Target, LYR motif-containing protein 2 from Protostomia: MSKLPKAALSLKQFMLRQEVLKLYREIFRTIRQVPDKHSQMELKAWARHDFETNRQQCDEVAIKMLIQHGRRSLTELKTSLQLSEVNGEKK

Starting binder, an 86-residue minibinder: SLFKLLLKYLEKQVKILTKVLKNVEDSDDDDEIQQAIDEALFMVDMAEEYVEESDESEANKSIIRFLIKKIKKLIKKIKKKLKKKQ

Computed backbone of the complex, before any changes:
């Protein structure tokens, strides 16, 4: 066997992967607030694809980086939605 | 402790998917249904990893395997109803 056996799932890794799931859930909830249905559909497809691509990630450092980038993206989306509502772009 | 936590989350997924299955035909939001499936599969991946790699007793592993199988069956039923609805 050219590879070392995988380490058993640790409590730390479990909690990090739960944080990924929480982030995915929050991103999806935020996307539902997008008023344009075509844009909403495209964003949901992107978010689902991103979640699927990263679902199997086992490396703790990589998971932490993905969480950091995902939270930044979520913040930017929320800010964009709030600015749109303040400017009265929704009818 | 990790076993008990995993068991709790798997049981939660069974409850969620059971409710989703009952409401598939009445739901207006197929994306919410797909999200529930995605979340359940995420938990299944972790549970399968735990069963494969952990030092847990075979009795406890059998409990986890039972829940994995139940979740997979629920997902299959939900997907079947989604296709009929569309």
């Amino acid at each position: 066997m050219s590879k070392l056996p995988k380490a058993a799932l640790s409590l730390k890794q479990f909690m990090l992967r739960q944080e990924v799931l929480k982030l995915y859930r929050e991103i999806f909830r935020t996307i539902r607030q997008v008023p344009d249905k075509h844009s909403q559909m495209e964003l949901k497809a992107w978010a689902r694809h991103d979640f699927e691509t990263n679902r199997q990630q086992c490396d703790e450092v990589a998971i932490k980086m993905l969480i950091q980038h995902g939270r930044r993206s979520l913040t930017e989306l929320k800010t964009s939605l709030q600015l749109s509502e303040v400017n009265g772009e929704k009818k | 402790s990790l076993f008990k936590l995993l068991l709790k989350y798997l049981e939660k997924q069974v409850k969620i998917l059971t409710k989703v299955l009952k409401n598939v035909e009445d739901s207006d939001d197929d994306d919410e249904i797909q999200q529930a499936i995605d979340e359940a599969l995420f938990m299944v991946d972790m549970a399968e990893e735990y069963v494969e790699e952990s030092d847990e007793s075979e009795a406890n592993k059998s409990i986890i395997r039972f829940l994995i199988k139940k979740i997979k069956k629920l997902i299959k039923k939900i997907k079947k109803k989604l296709k009929k609805k569309q």

All structures and effects on binding described here are computed predictions, untested by experiment.

## Trial 1

Problem: The starting binder is the first reference. What does D38W, in its second helix, do?

Solution: Predicted affinity is about the same, so the reference stays. D38 forms a salt bridge with target R48 and a hydrogen bond with Y24, but sits near the like-charged E52. Tryptophan gives up both bonds, hydrogen-bonds to E52 and adds packing against target F28, while binder D31, Q34 and Q35 each lose a contact. Gains and losses appear to cancel.

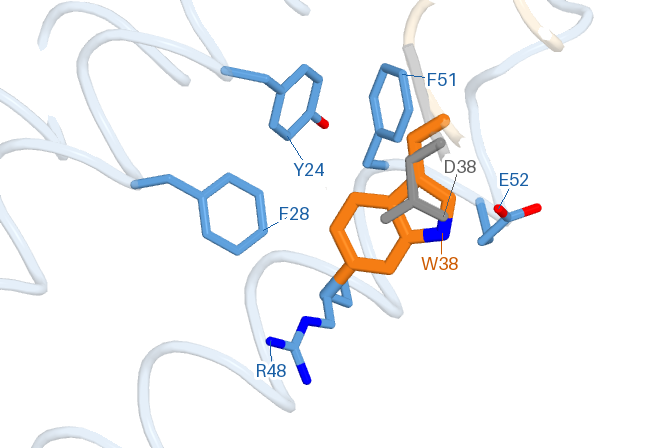
D38W beside target Y24, F28, R48, F51 and E52, with the old side chain gray, the new one orange and target residues blue. The close-ups each come from a single predicted structure, whose polar contacts are dashed; the text goes by what most predictions agree on, which may be fewer bonds.

## Trial 2

Problem: How does the binder fare with D29Y+F42R+M46Q+S54Y?

Solution: Predicted affinity is lower, with no reliable pose, and the mutations are dropped. In the reference, loop residue D29 pairs with target R32, F42 nestles among target R17, V20, L21, F51 and R55, M46 lies against target F14 and R17, and S54 has no stable contact. Arginine at 42 plausibly suits that greasy, arginine-flanked pocket poorly, though no mutation is isolated.

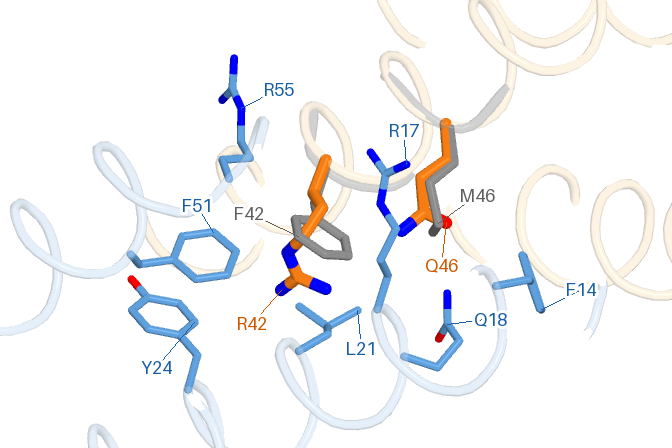
F42R and M46Q overlaid on the reference pose, near target F14, R17, L21, F51 and R55.

## Trial 3

Problem: What follows from E32Q+E39M, both in the second helix?

Solution: The pair lowers predicted affinity and is set aside. Binder E32 and E39 form salt bridges with target R32 and R25, respectively. Neutral replacements cannot keep those charge pairs, a likely cost, although the variant's placement is too uncertain to show new contacts.

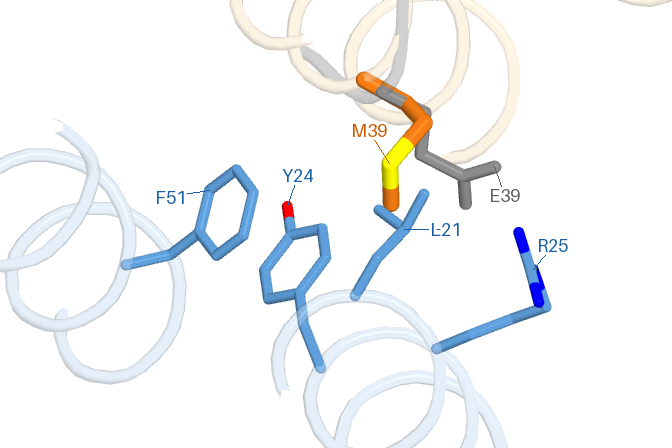
E39M overlaid on the reference pose, near target L21, Y24, R25 and F51.

## Trial 4

Problem: What is the effect of L2K+Q35L+D45N+M46Q, spanning the first two helices?

Solution: Predicted affinity is lower, and the reference is unchanged. No dependable pose emerges. Binder L2 and M46 normally cover target F14, Q35 rests against target Y24 and F28, and D45 pairs with target R55. More polar side chains around F14 and the loss of an acid could each contribute.

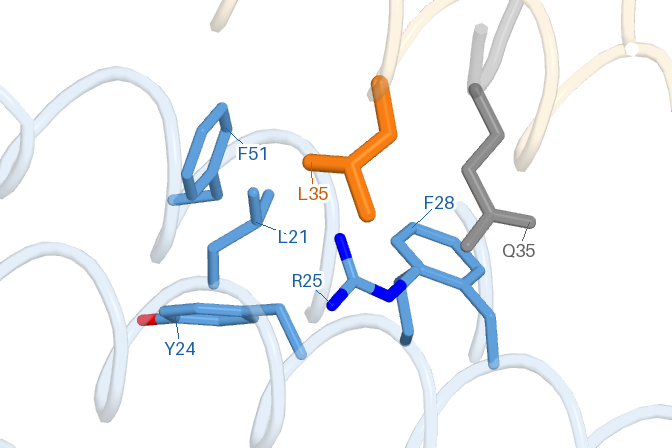
Q35L near target L21, Y24, R25, F28 and F51.

## Trial 5

Problem: What happens with M43Q+E53N, in the second helix and the loop after it?

Solution: Predicted affinity is higher, making this the reference. M43 lies against target F14, whereas Q43 hydrogen-bonds to target Q18 and packs against L21. N53 only grazes target A7 and A8, where E53 rested on A8. The new amide pairing is a plausible source of the gain, but it is not tested alone.

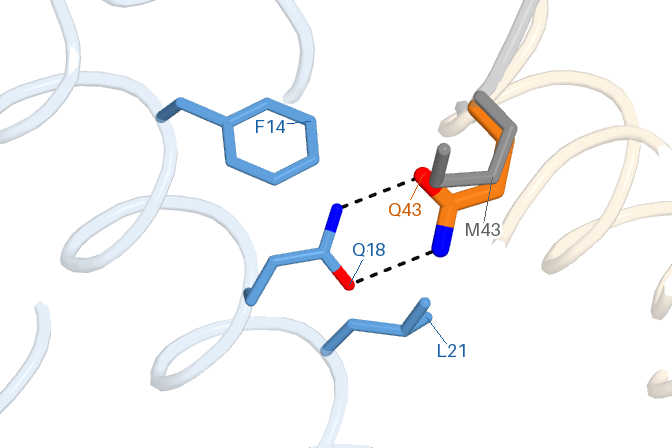
M43Q with target F14, Q18 and L21.

## Trial 6

Problem: How does Y9T+F42I, in the first and second helices, compare?

Solution: This variant has lower predicted affinity and is discarded. Binder Y9 packs against target F14 and Q18, which threonine scarcely reaches. I42 retains target L21, F51 and R55 but loses R17 and V20. Both smaller, branched side chains seem to cover too little surface.

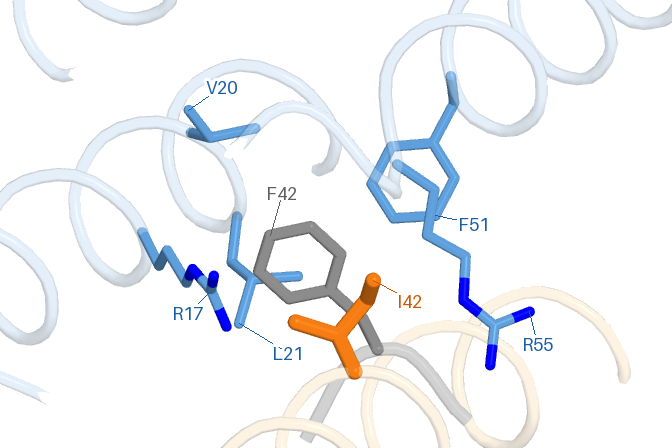
F42I among target R17, V20, L21, F51 and R55.

## Trial 7

Problem: What does D31E+D45L do in the second helix?

Solution: Predicted affinity is lower, so neither mutation is kept. Binder D31 touches target F28 and pairs with K44, while D45 pairs with target R55. Glutamate preserves the charge at greater length, but leucine cannot form a salt bridge. That loss may matter more, though without a trustworthy pose this remains conjecture.

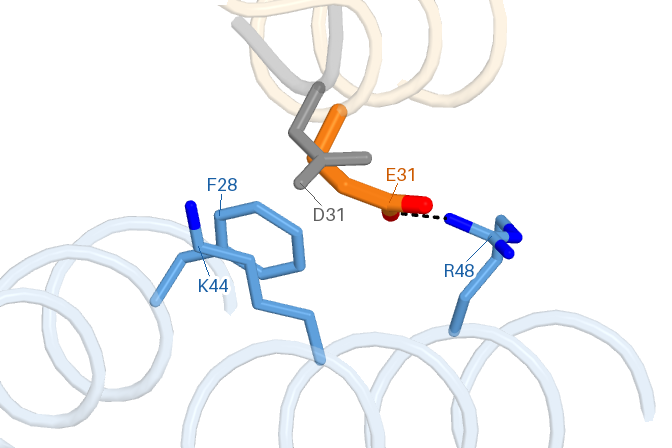
D31E near target F28, K44 and R48.

## Trial 8

Problem: Does M46L, in the second helix, change anything?

Solution: Predicted affinity is essentially unchanged, and M46 stays. Leucine keeps methionine's contacts with target F14 and R17 and adds L9, while binder Q43 loses target L21. The site appears to accept another nonpolar side chain of similar size.

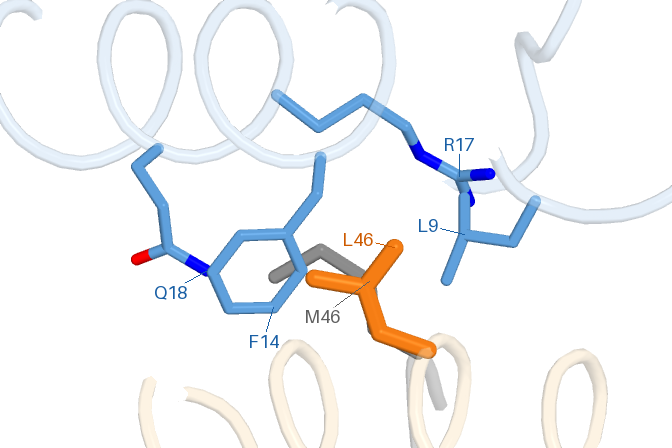
M46L with target L9, F14, R17 and Q18.

## Trial 9

Problem: What comes of F42Y, in the second helix?

Solution: Tyrosine gives higher predicted affinity and enters the reference. It touches the same target residues as phenylalanine: R17, V20, L21, F51 and R55. Nearby, binder D38 gains packing against target Y24, and binder M46 against target L9. No hydrogen bond appears for the added hydroxyl, so a subtly better fit is the tentative explanation.

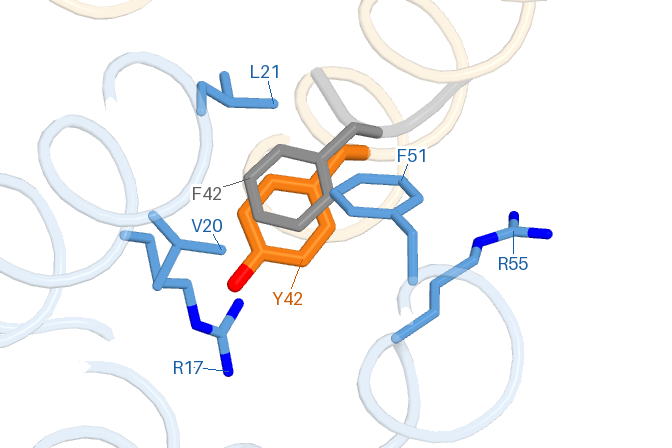
F42Y among target R17, V20, L21, F51 and R55.

## Trial 10

Problem: How does Q13E+E25D+L41E+F66K, spread over all three helices, fare?

Solution: Predicted affinity is higher, and all four mutations carry forward. L41 only brushes target R55, but E41 forms a salt bridge with it, joining binder D45. Binder positions 13, 25 and 66 make no lasting target contact before or after, and M46 loses target L9. The extra charge pair is the likeliest benefit, though indirect effects of the others remain possible.

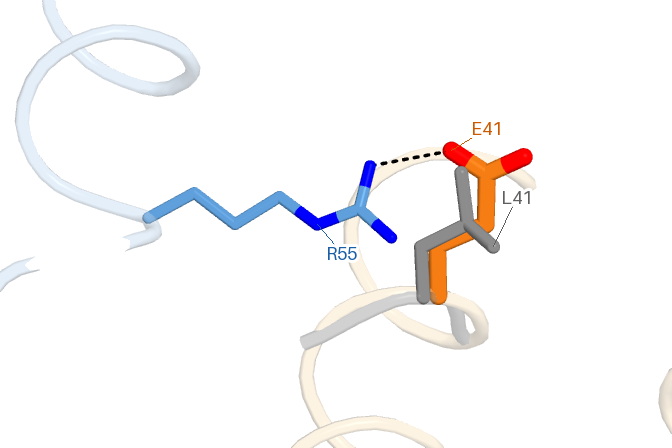
L41E beside target R55.

## Trial 11

Problem: What is the result of L2P+L5F+E32N+M46E, across the first two helices?

Solution: Predicted affinity is far lower, and the reference stands. P2 loses leucine's contact with target F14 and only skims L9, S10 and L11. E46 hydrogen-bonds to target Q18 but puts a charge against F14. Binder F5 adds target L11, and N32 hydrogen-bonds to target R32, while Q34 loses its bond to target R48. Disrupted nonpolar packing around F14 may outweigh the additions.

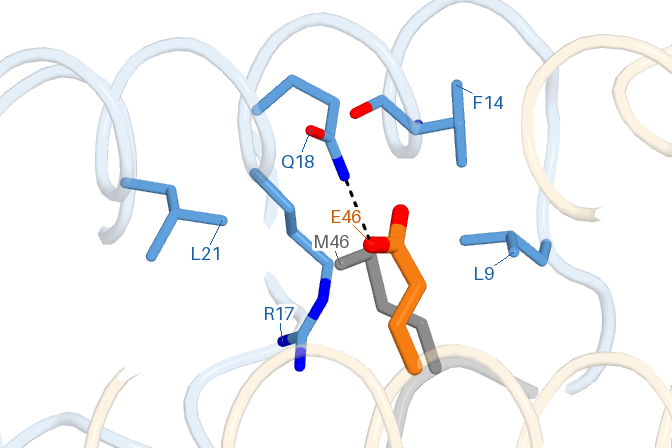
M46E with target L9, F14, R17, Q18 and L21.

## Trial 12

Problem: What does Y9F+Q35H, in the first and second helices, do?

Solution: The outcome is much lower predicted affinity, so both are dropped. F9 still packs against target F14 and Q18. H35 keeps target Y24 and F28 but lacks glutamine's hydrogen bond to R32. Binder Q34 loses its bond to target R48 and D38 its packing against target Y24, while E32 gains a salt bridge with target K44. These shifts do not fully explain so large a drop.

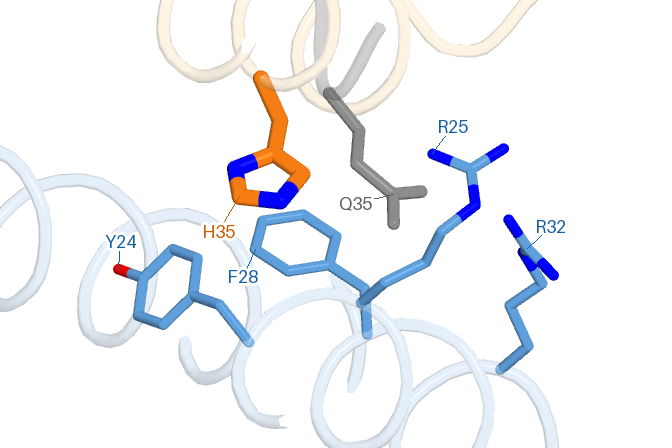
Q35H near target Y24, R25, F28 and R32.

## Trial 13

Problem: What is the effect of E49S, late in the second helix?

Solution: Predicted affinity holds roughly level, and E49 remains. Serine gives up the salt bridge with target R17 and finds no steady partner. That bridge seems dispensable, perhaps because exposed charge pairs compete with water.

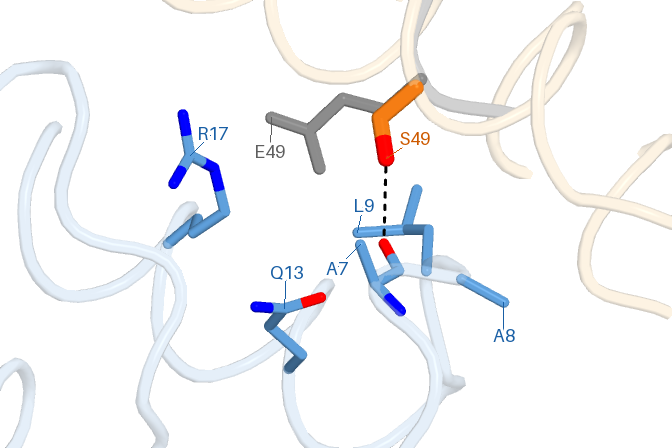
E49S near target A7, A8, L9, Q13 and R17.

## Trial 14

Problem: How does Y42W, in the second helix, compare?

Solution: Predicted affinity is lower with tryptophan, so tyrosine stays. W42 keeps target V20, L21, F51 and R55 but loses R17, as isoleucine did. Binder Q34 also loses its hydrogen bond to target R48. The pocket seems to reward the shape of a single ring over sheer bulk.

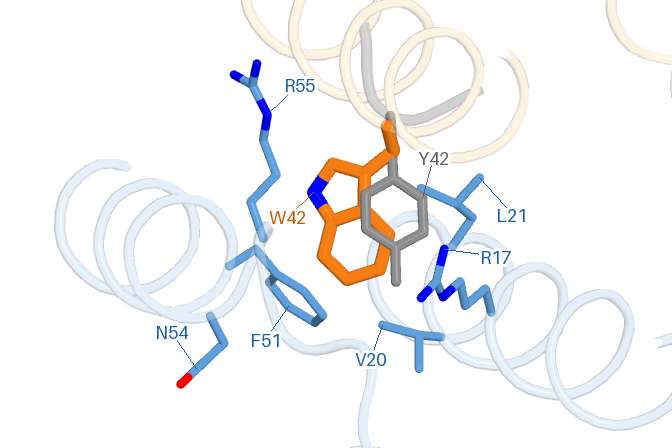
Y42W among target R17, V20, L21, F51 and R55.

## Trial 15

Problem: What follows from A36Y+M46I+E49H, all in the second helix?

Solution: Together they give higher predicted affinity and become the reference. H49 replaces the salt bridge to target R17 with a hydrogen bond, bonds to the backbone of target A7 and packs against L9. I46 retains target F14 and R17, and position 36 still has no stable contact. Binder L2, Q34 and Q43 each lose a contact. Histidine's reach to the target's loop may explain the gain, though it is not isolated.

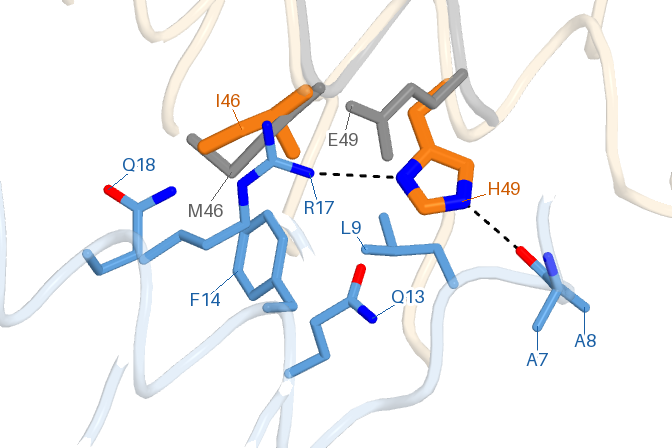
E49H and M46I near target A7, L9, F14 and R17.

## Trial 16

Problem: What happens with E32M+D38E+Q43E in the second helix?

Solution: Predicted affinity is far lower, with no credible pose, and the reference is retained. Binder E32 only grazes target R32, whereas D38 bonds to target Y24 and R48, and Q43 to target Q18. A longer acid at 38 might approach target E52 too closely, and glutamate at 43 loses glutamine's hydrogen-bond donor. Neither explanation is confirmed.

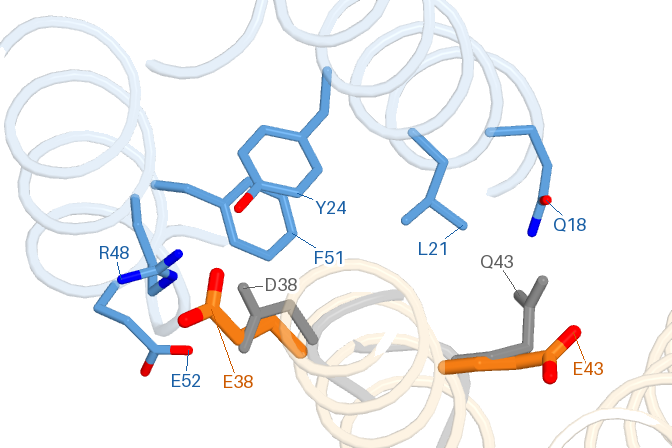
D38E and Q43E overlaid on the reference pose, near target Q18, Y24, R48 and E52.

## What this target wants

The best design comes from trial 15, with a confidently modeled interface and far higher predicted affinity than the start.

Final binder: SLFKLLLKYLEKEVKILTKVLKNVDDSDDDDEIQQYIDEAEYQVDIAEHYVENSDESEANKSIIRKLIKKIKKLIKKIKKKLKKKQ

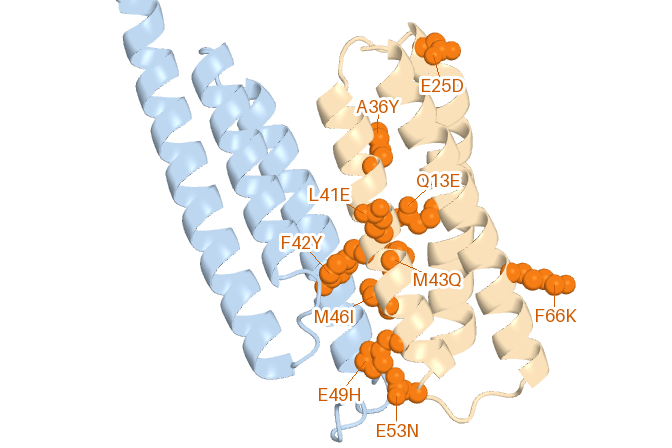
The final complex, with the target pale blue, the binder pale orange and side chains that differ from the start as orange spheres.

The predictions favor a binder whose second helix carries most of the interface. Position 42 prefers tyrosine in the pocket formed by target R17, V20, L21, F51 and R55, with phenylalanine next. Target F14 is best covered by binder L2, L5, L6, Y9 and a nonpolar residue at 46.

Around this core, the favored designs place acids opposite the target's basic residues: D29 with R32, D31 with K44 and R48, D38 with R48, E39 with R25, and E41 and D45 with R55. They also keep binder Q35 against target Y24 and F28, Q43 bonded to target Q18, and H49 reaching target A7 and R17. Most of these preferences are inferred from combined mutations.

The predictions disfavor tryptophan at 42 and, less certainly, isoleucine or arginine there, polar replacements at 2 and 46, a small residue at 9, and removal of the acids at 39 and 45.